# Reshaping a minibinder for a DUF86 protein

The starting design is a helical minibinder of 67 residues, set against a DUF86 domain-containing protein from unclassified Candidatus Bathyarchaeota.

Target sequence: MVAPSFDEIKEIVELRLNQTHELLEEFEYDLKKCAPDEFYSFLLGDKIANKRVTIRDILGSEYMMLHVVVELSEFIKMGIEIGDKTVSGSLPEKTYEAHLKAADFELGYALLLEDYYWMKHRLAYLGEMIESDEALPESLRSVAVKIVDSFKQYKDY

Starting binder: MSEEFSDFSFQFILKAIKKALKKGYITAEQLEELVDQYAETKNPTAVHKFLRTKFKVTLEQIREVLR

This is the structural model for those sequences.
Amino acid sequence: MVAPSFDEIKEIVELRLNQTHELLEEFEYDLKKCAPDEFYSFLLGDKIANKRVTIRDILGSEYMMLHVVVELSEFIKMGIEIGDKTVSGSLPEKTYEAHLKAADFELGYALLLEDYYWMKHRLAYLGEMIESDEALPESLRSVAVKIVDSFKQYKDY
Amino acid sequence: MSEEFSDFSFQFILKAIKKALKKGYITAEQLEELVDQYAETKNPTAVHKFLRTKFKVTLEQIREVLR
Repeated sequence: MVAPSFDEIKEIVELRLNQTHELLEEFEYDLKKCAPDEFYSFLLGDKIANKRVTIRDILGSEYMMLHVVVELSEFIKMGIEIGDKTVSGSLPEKTYEAHLKAADFELGYALLLEDYYWMKHRLAYLGEMIESDEALPESLRSVAVKIVDSFKQYKDY
Repeated sequence: MSEEFSDFSFQFILKAIKKALKKGYITAEQLEELVDQYAETKNPTAVHKFLRTKFKVTLEQIREVLR
């Protein structure tokens, strides 16, 4: 599927970012923001693990928007430049740490909304990462396992 | 001694619980019990269960504080 250009989707990108920023700021997360075009460029770049997720899939999901915005905020706190080479150009220890923090936030949010189908789907994704993702640093394996264990009753929902 | 909750999911859930307190959906004693439940279990799902079932905070009330 061909990704839309930024100009084609700029309004929806800005809308979804604003909605997600407001949520995170209301919950007093120490949010660091990037520009909408930086957000878009990140989404075009290589992704951690789940490479089949499209830009439209992310924009259409409040959970995925929350995940990506938290992940990018954690990258900015690490001093990492946001763009299409953020993941490929950064140490896996940093990229996976941000990714796992975002996944934990996402699962907490989904739990509060009682979206158990979403939680099942995301726990399966994390399980696959733990078992099969060769790029997952060993130092972060216990973190990933702890996240899954915290929500394990929803894995087989 | 109050220990900082390091899990990001629980920190997010705790802030939702604190907003529920501000809205009057739970009491300060109930907040303290939820914090104790997490300290004992280290499990955000147990905390969520207490909130929904023992303290009867509704999904609609939770959605309101997440707004």

All structures and outcomes here are computed predictions, and none comes from an experiment.

On the binder's helix 1, F8 and S9 meet target D104, while F12 lies against target F27, F105, Y109 and L112. Farther along, binder K19 forms a salt bridge with target E26. Helix 3 brings P44 and T45 to target F151, and H48 and R52 to target E114. Helix 4 covers target L112 and L113 with L59, I62, R63 and L66.

Each variant is made from, and compared with, the parent, meaning the best design so far.

## K15->M

Problem: What follows when a lysine on helix 1 becomes methionine?

Solution: K15->M makes binding more likely, by the model, and this variant becomes the parent. Both side chains rest against target F27 and E28, so the contacts alone do not explain the gain. An uncharged, flexible chain may be a better neighbour for the phenylalanine ring.

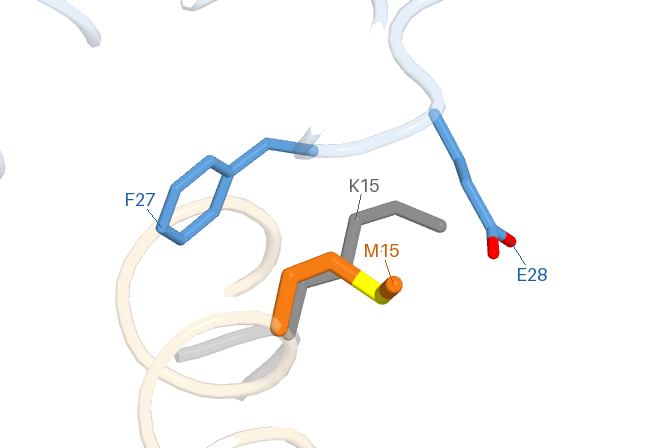
K15->M beside target F27 and E28, with the old side chain gray, the new one orange and target residues blue. Only one of the repeated predictions is pictured each time, with dashes for its possible hydrogen bonds; the text goes by what most predictions agree on, which may be fewer bonds.

## R63->F

Problem: How does an aromatic ring fare in place of this helix 4 arginine?

Solution: With R63->F, the model finds binding less likely, so the parent stays. The arginine only grazes target L113, whereas phenylalanine settles against it. Binder F5 gains target L100 and I147, but binder L59 loses target L113. The ring may displace a useful neighbour.

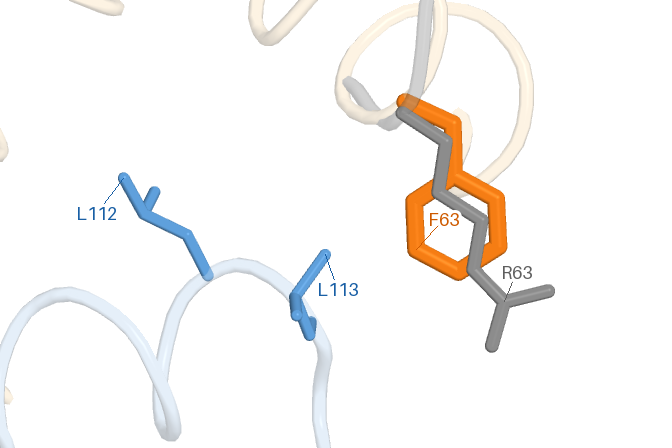
R63->F with target L112 and L113.

## M1->V

Problem: Does shortening the binder's first residue matter?

Solution: M1->V leaves the modelled chance of binding about the same and is not kept. Methionine touches target K146, while valine finds no lasting partner, and binder F5 picks up target L100. The terminal contact seems to contribute little.

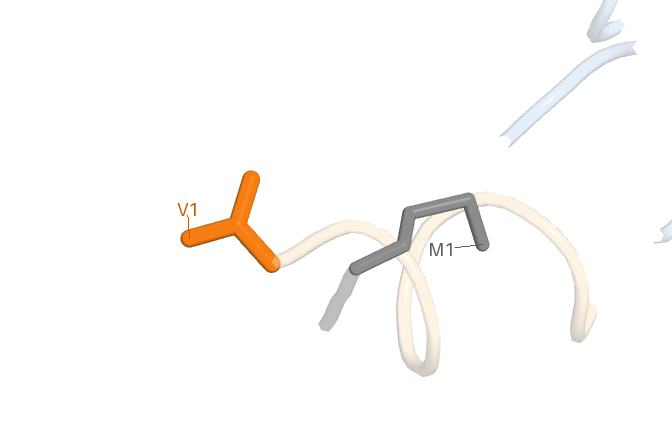
M1->V, with the old binder laid onto the new pose and no target residue near enough to draw.

## A16->L and L66->M

Problem: What comes of exchanging hydrophobic residues on helices 1 and 4 together?

Solution: The variant with A16->L and L66->M is far less likely to bind, by the model, and is dropped. Position 16 keeps target L112 but loses target F27, while M66 retains the leucine's partners. Binder F8 loses target E74 and D104, including its backbone hydrogen bond. Extra bulk at 16 may shift helix 1, though neither change is tested alone.

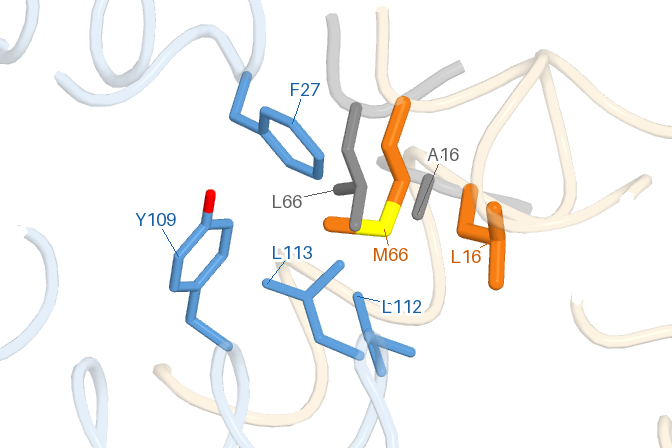
A16->L and L66->M among target F27, Y109, L112 and L113.

## F5->E, I13->L and I62->M

Problem: How does the binder respond to an acidic loop residue and two replaced isoleucines?

Solution: Together, F5->E, I13->L and I62->M make predicted binding far less likely, and the parent stands. F5 lies against target E97, K101, L140 and V143, whereas glutamate only brushes K101. Binder L13 still meets target L112, but M62 hardly reaches it. Lost hydrophobic contact plausibly outweighs a new salt bridge from binder D7 to target K146, although no single change can be blamed.

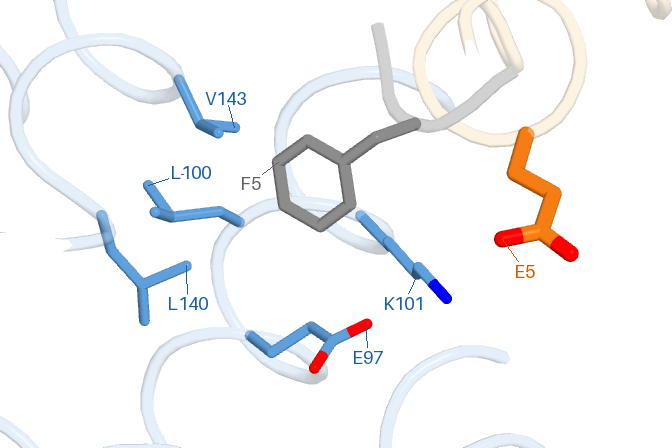
F5->E with target E97, L100, K101, L140 and V143.

## S9->D, K19->E and L59->M

Problem: What happens with two new acids on helix 1 and a methionine on helix 4?

Solution: By the model, S9->D, K19->E and L59->M leave the design far less likely to bind, so none is kept. The variant cannot be placed reliably, and its contacts are unknown. In the parent, S9 hydrogen-bonds to target D104, K19 pairs with target E26, and L59 touches target L113 and E114. Each new acid would face a target acid, making repulsion a reasonable but unproven explanation.

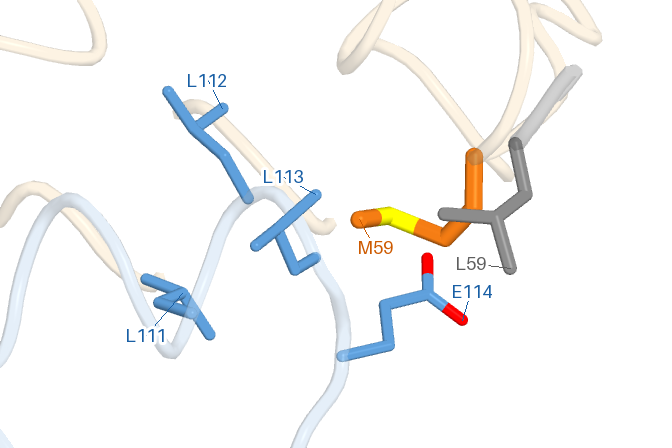
L59->M near target L111, L112, L113 and E114, with the variant laid onto the parent's pose.

## E3->M, S9->A and T53->E

Problem: What is the effect of removing the hydroxyl at position 9 while changing two residues outside the interface?

Solution: The combination of E3->M, S9->A and T53->E is more likely to bind, by the model, and becomes the parent. Alanine gives up the side-chain hydrogen bond to target D104 but keeps the backbone one, and still touches target D104 and F151. Positions 3 and 53 have no stable partners before or after, while binder F5 gains target L100. The hydroxyl appears dispensable, but the credit cannot be divided.

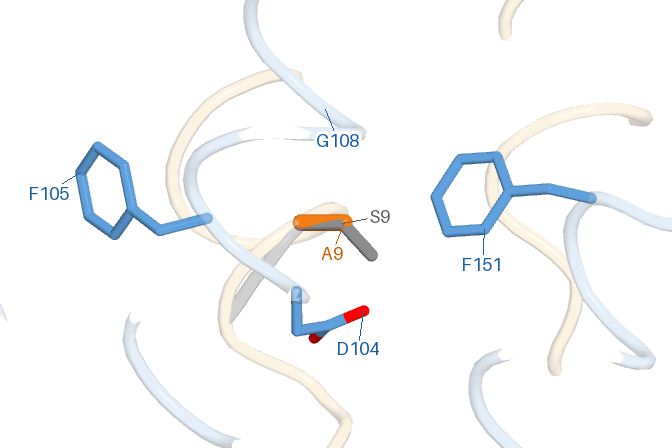
S9->A with target D104, F105, G108 and F151.

## F5->I

Problem: How does a branched aliphatic side chain compare with the loop's aromatic ring?

Solution: F5->I raises the modelled likelihood of binding and is carried forward. Isoleucine keeps target E97, L100, K101 and V143, letting go of L140. Target K146 trades a hydrogen bond with binder S6 for a backbone one with binder K42. A more compact hydrophobic residue may let the loop seat better.

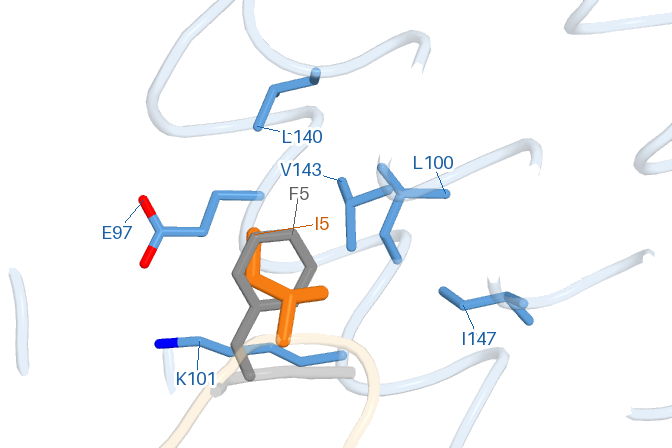
F5->I among target E97, L100, K101, L140, V143 and I147.

## F8->R

Problem: What does a positive charge do at binder position 8?

Solution: The F8->R variant is about as likely to bind as the parent, by the model, and is set aside. Arginine keeps target K101, D104 and F105 and the backbone hydrogen bond, but loses target E74 and brings like charge near K101. Binder F12 also loses target L112. Arginine's long carbon stem may stand in for much of the ring.

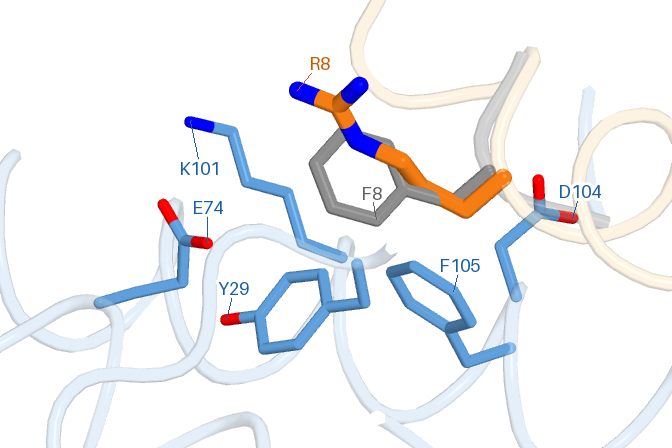
F8->R with target Y29, E74, K101, D104 and F105.

## F12->R

Problem: What does the same substitution do one helical turn along?

Solution: F12->R makes binding far less likely in the model, and the parent is retained. Arginine still reaches target F27 and F105 but loses Y109 and L112, and binder L66 also loses target Y109. The probable cost is a charge lodged among hydrophobic side chains without an acidic partner.

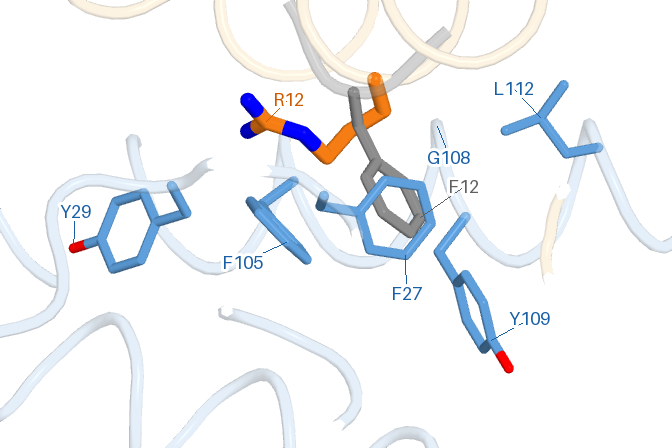
F12->R facing target F27, F105, Y109 and L112.

## F8->Y and T45->S

Problem: What results from adding a hydroxyl on helix 1 and removing a methyl on helix 3?

Solution: With F8->Y and T45->S, the predicted chance of binding is essentially unchanged, and neither is adopted. Tyrosine keeps the ring's partners except target E74, while binder F12 loses target L112. Serine holds the hydrogen bond to the backbone of target S150 but gives up target L111, F151, Q153 and Y154. The contacts do not explain why these losses cost so little.

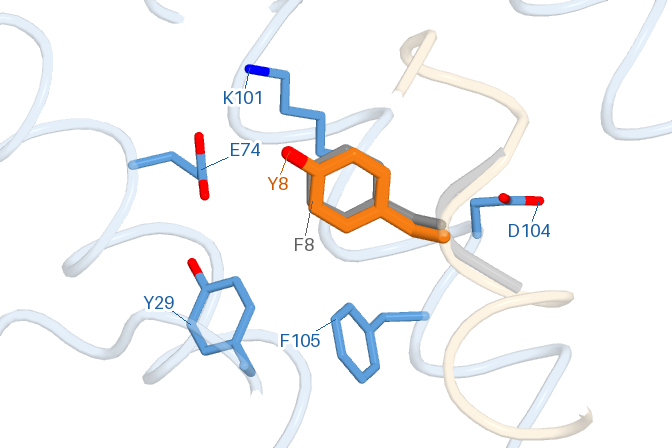
F8->Y beside target Y29, E74, K101, D104 and F105.

## L59->I

Problem: Does the branching of this helix 4 side chain matter?

Solution: L59->I is neither more nor less likely to bind, by the model, so leucine stays. Both isomers lean on target L113 and E114, and binder R52 gains some contact with E114. This site seems to accept either shape.

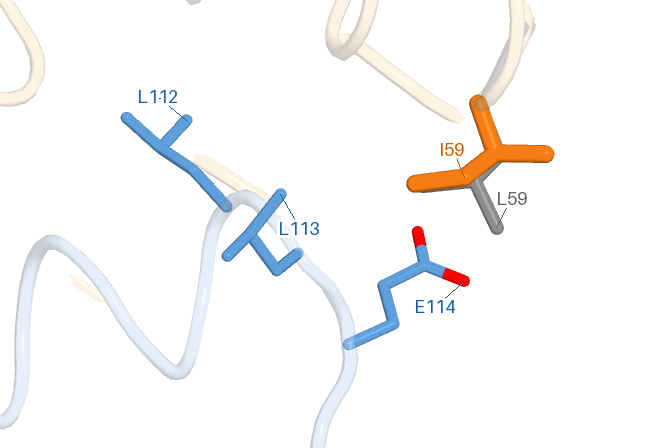
L59->I with target L112, L113 and E114.

## F12->V and K42->R

Problem: How does a smaller residue at 12 fare alongside an exchange of basic residues in a loop?

Solution: The model rates the variant with F12->V and K42->R more likely to bind, and it becomes the parent. Valine keeps target F27, F105 and Y109, trading L112 for G108. R42 preserves the backbone hydrogen bond to target K146. Elsewhere, binder K19 loses target F27 and binder L66 loses target Y109. Valine may fit closely over the glycine, though its effect is not separated from the arginine's.

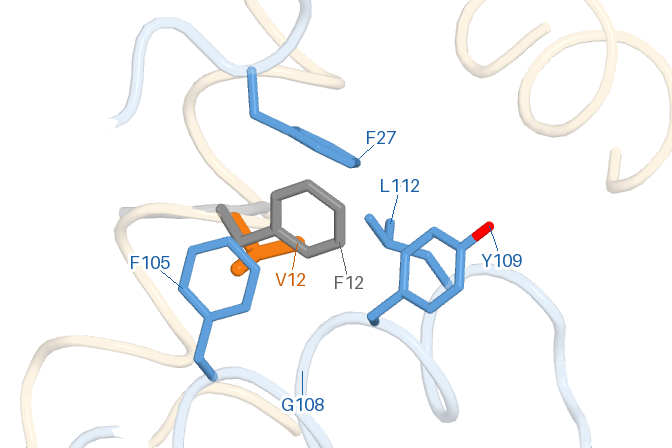
F12->V with target F27, F105, G108, Y109 and L112.

## H48->Y

Problem: What happens when a helix 3 histidine becomes a larger polar aromatic?

Solution: H48->Y leaves predicted binding about as likely as before and is not retained. Tyrosine keeps target L111 and the hydrogen bond to target E114, and adds target L112. Binder V12 also reaches L112, but binder L59 loses target L113. These gains and losses may cancel.

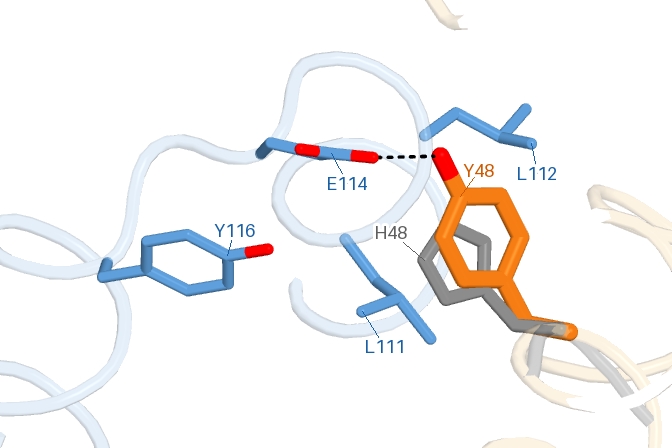
H48->Y near target L111, L112, E114 and Y116.

## V12->L, H48->Y and L59->F

Problem: What comes of enlarging side chains on three helices at once?

Solution: V12->L, H48->Y and L59->F give much the same modelled likelihood of binding, and the parent remains. Leucine trades target G108 for L112, tyrosine also adds L112, and phenylalanine keeps target L113 and E114. Binder K49 gains a hydrogen bond to target Q153, but binder I62 loses target L112 and binder R63 loses its bond to the backbone of target L113. The added bulk seems mainly to redistribute contact.

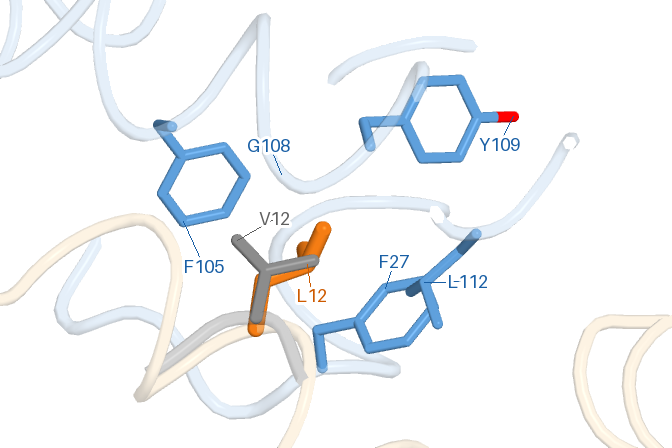
V12->L among target F27, F105, G108, Y109 and L112.

## Q11->Y and L59->F

Problem: How do new aromatic rings on helices 1 and 4 affect the design?

Solution: With Q11->Y and L59->F, the design is about equally likely to bind, by the model, and the parent is kept. Glutamine only skims target E28 and Y29, whereas tyrosine lies against Y29 and hydrogen-bonds to the backbone of target F27 and E28. F59 keeps the leucine's partners, but binder R63 again loses its bond to target L113. The new hydrogen bonds may merely offset that loss or replace bonds to water.

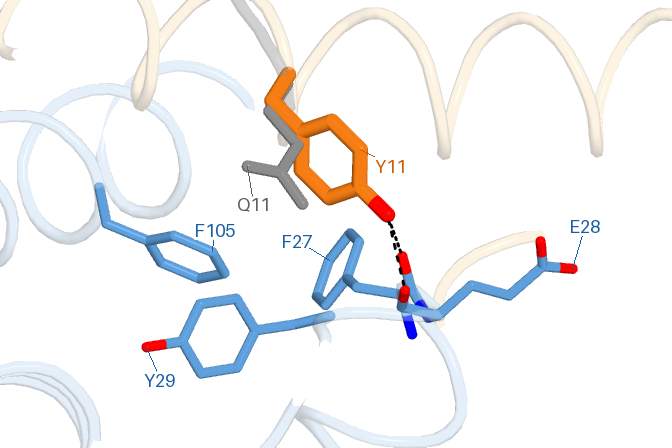
Q11->Y with target F27, E28, Y29 and F105.

## The final design

The best design is the variant that introduces F12->V and K42->R, inheriting E3->M, F5->I, S9->A, K15->M and T53->E. By the model, it is far more likely to bind than the start, and its interface is predicted with confidence.

Final binder: MSMEISDFAFQVILMAIKKALKKGYITAEQLEELVDQYAETRNPTAVHKFLREKFKVTLEQIREVLR

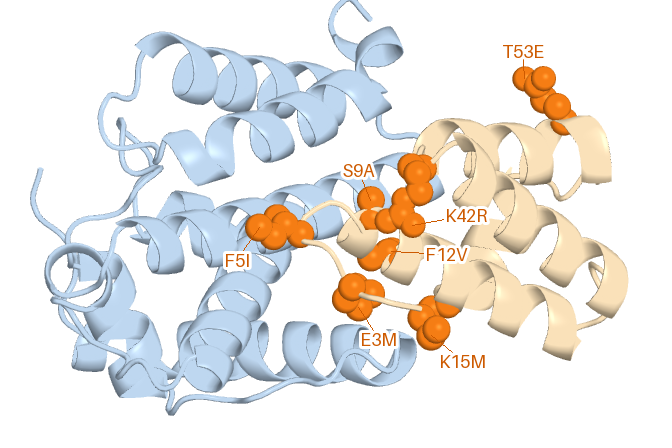
The whole final complex, with the target pale blue, the binder pale orange and side chains that differ from the start as orange spheres.

## What this target wants from a binder

The predictions favor modestly sized hydrophobic side chains along helix 1 and the loop before it. The clearest evidence is for isoleucine at binder position 5, against target L100 and V143, and methionine at 15, beside target F27. Alanine at 9 and valine at 12 are favored within combined changes. Position 12, facing target F27, F105 and Y109, also accommodates leucine or phenylalanine.

The rest of the modelled interface relies on backbone hydrogen bonds from binder positions 8 and 9 to target D104, polar partners at 48 and 52 for target E114, and hydrophobic residues at 13, 16, 59, 62 and 66 around target L112 and L113. Binder P44 and T45 cover target F151. Positions 8, 48 and 59 tolerate alternatives without evident gain.

The predictions argue against arginine at 12 and phenylalanine at 63. Less certainly, since these changes come in groups, they disfavor acids at 5, 9 and 19 and extra bulk at 16. Overall, they favor matching each side chain to its surroundings over simply adding contacts.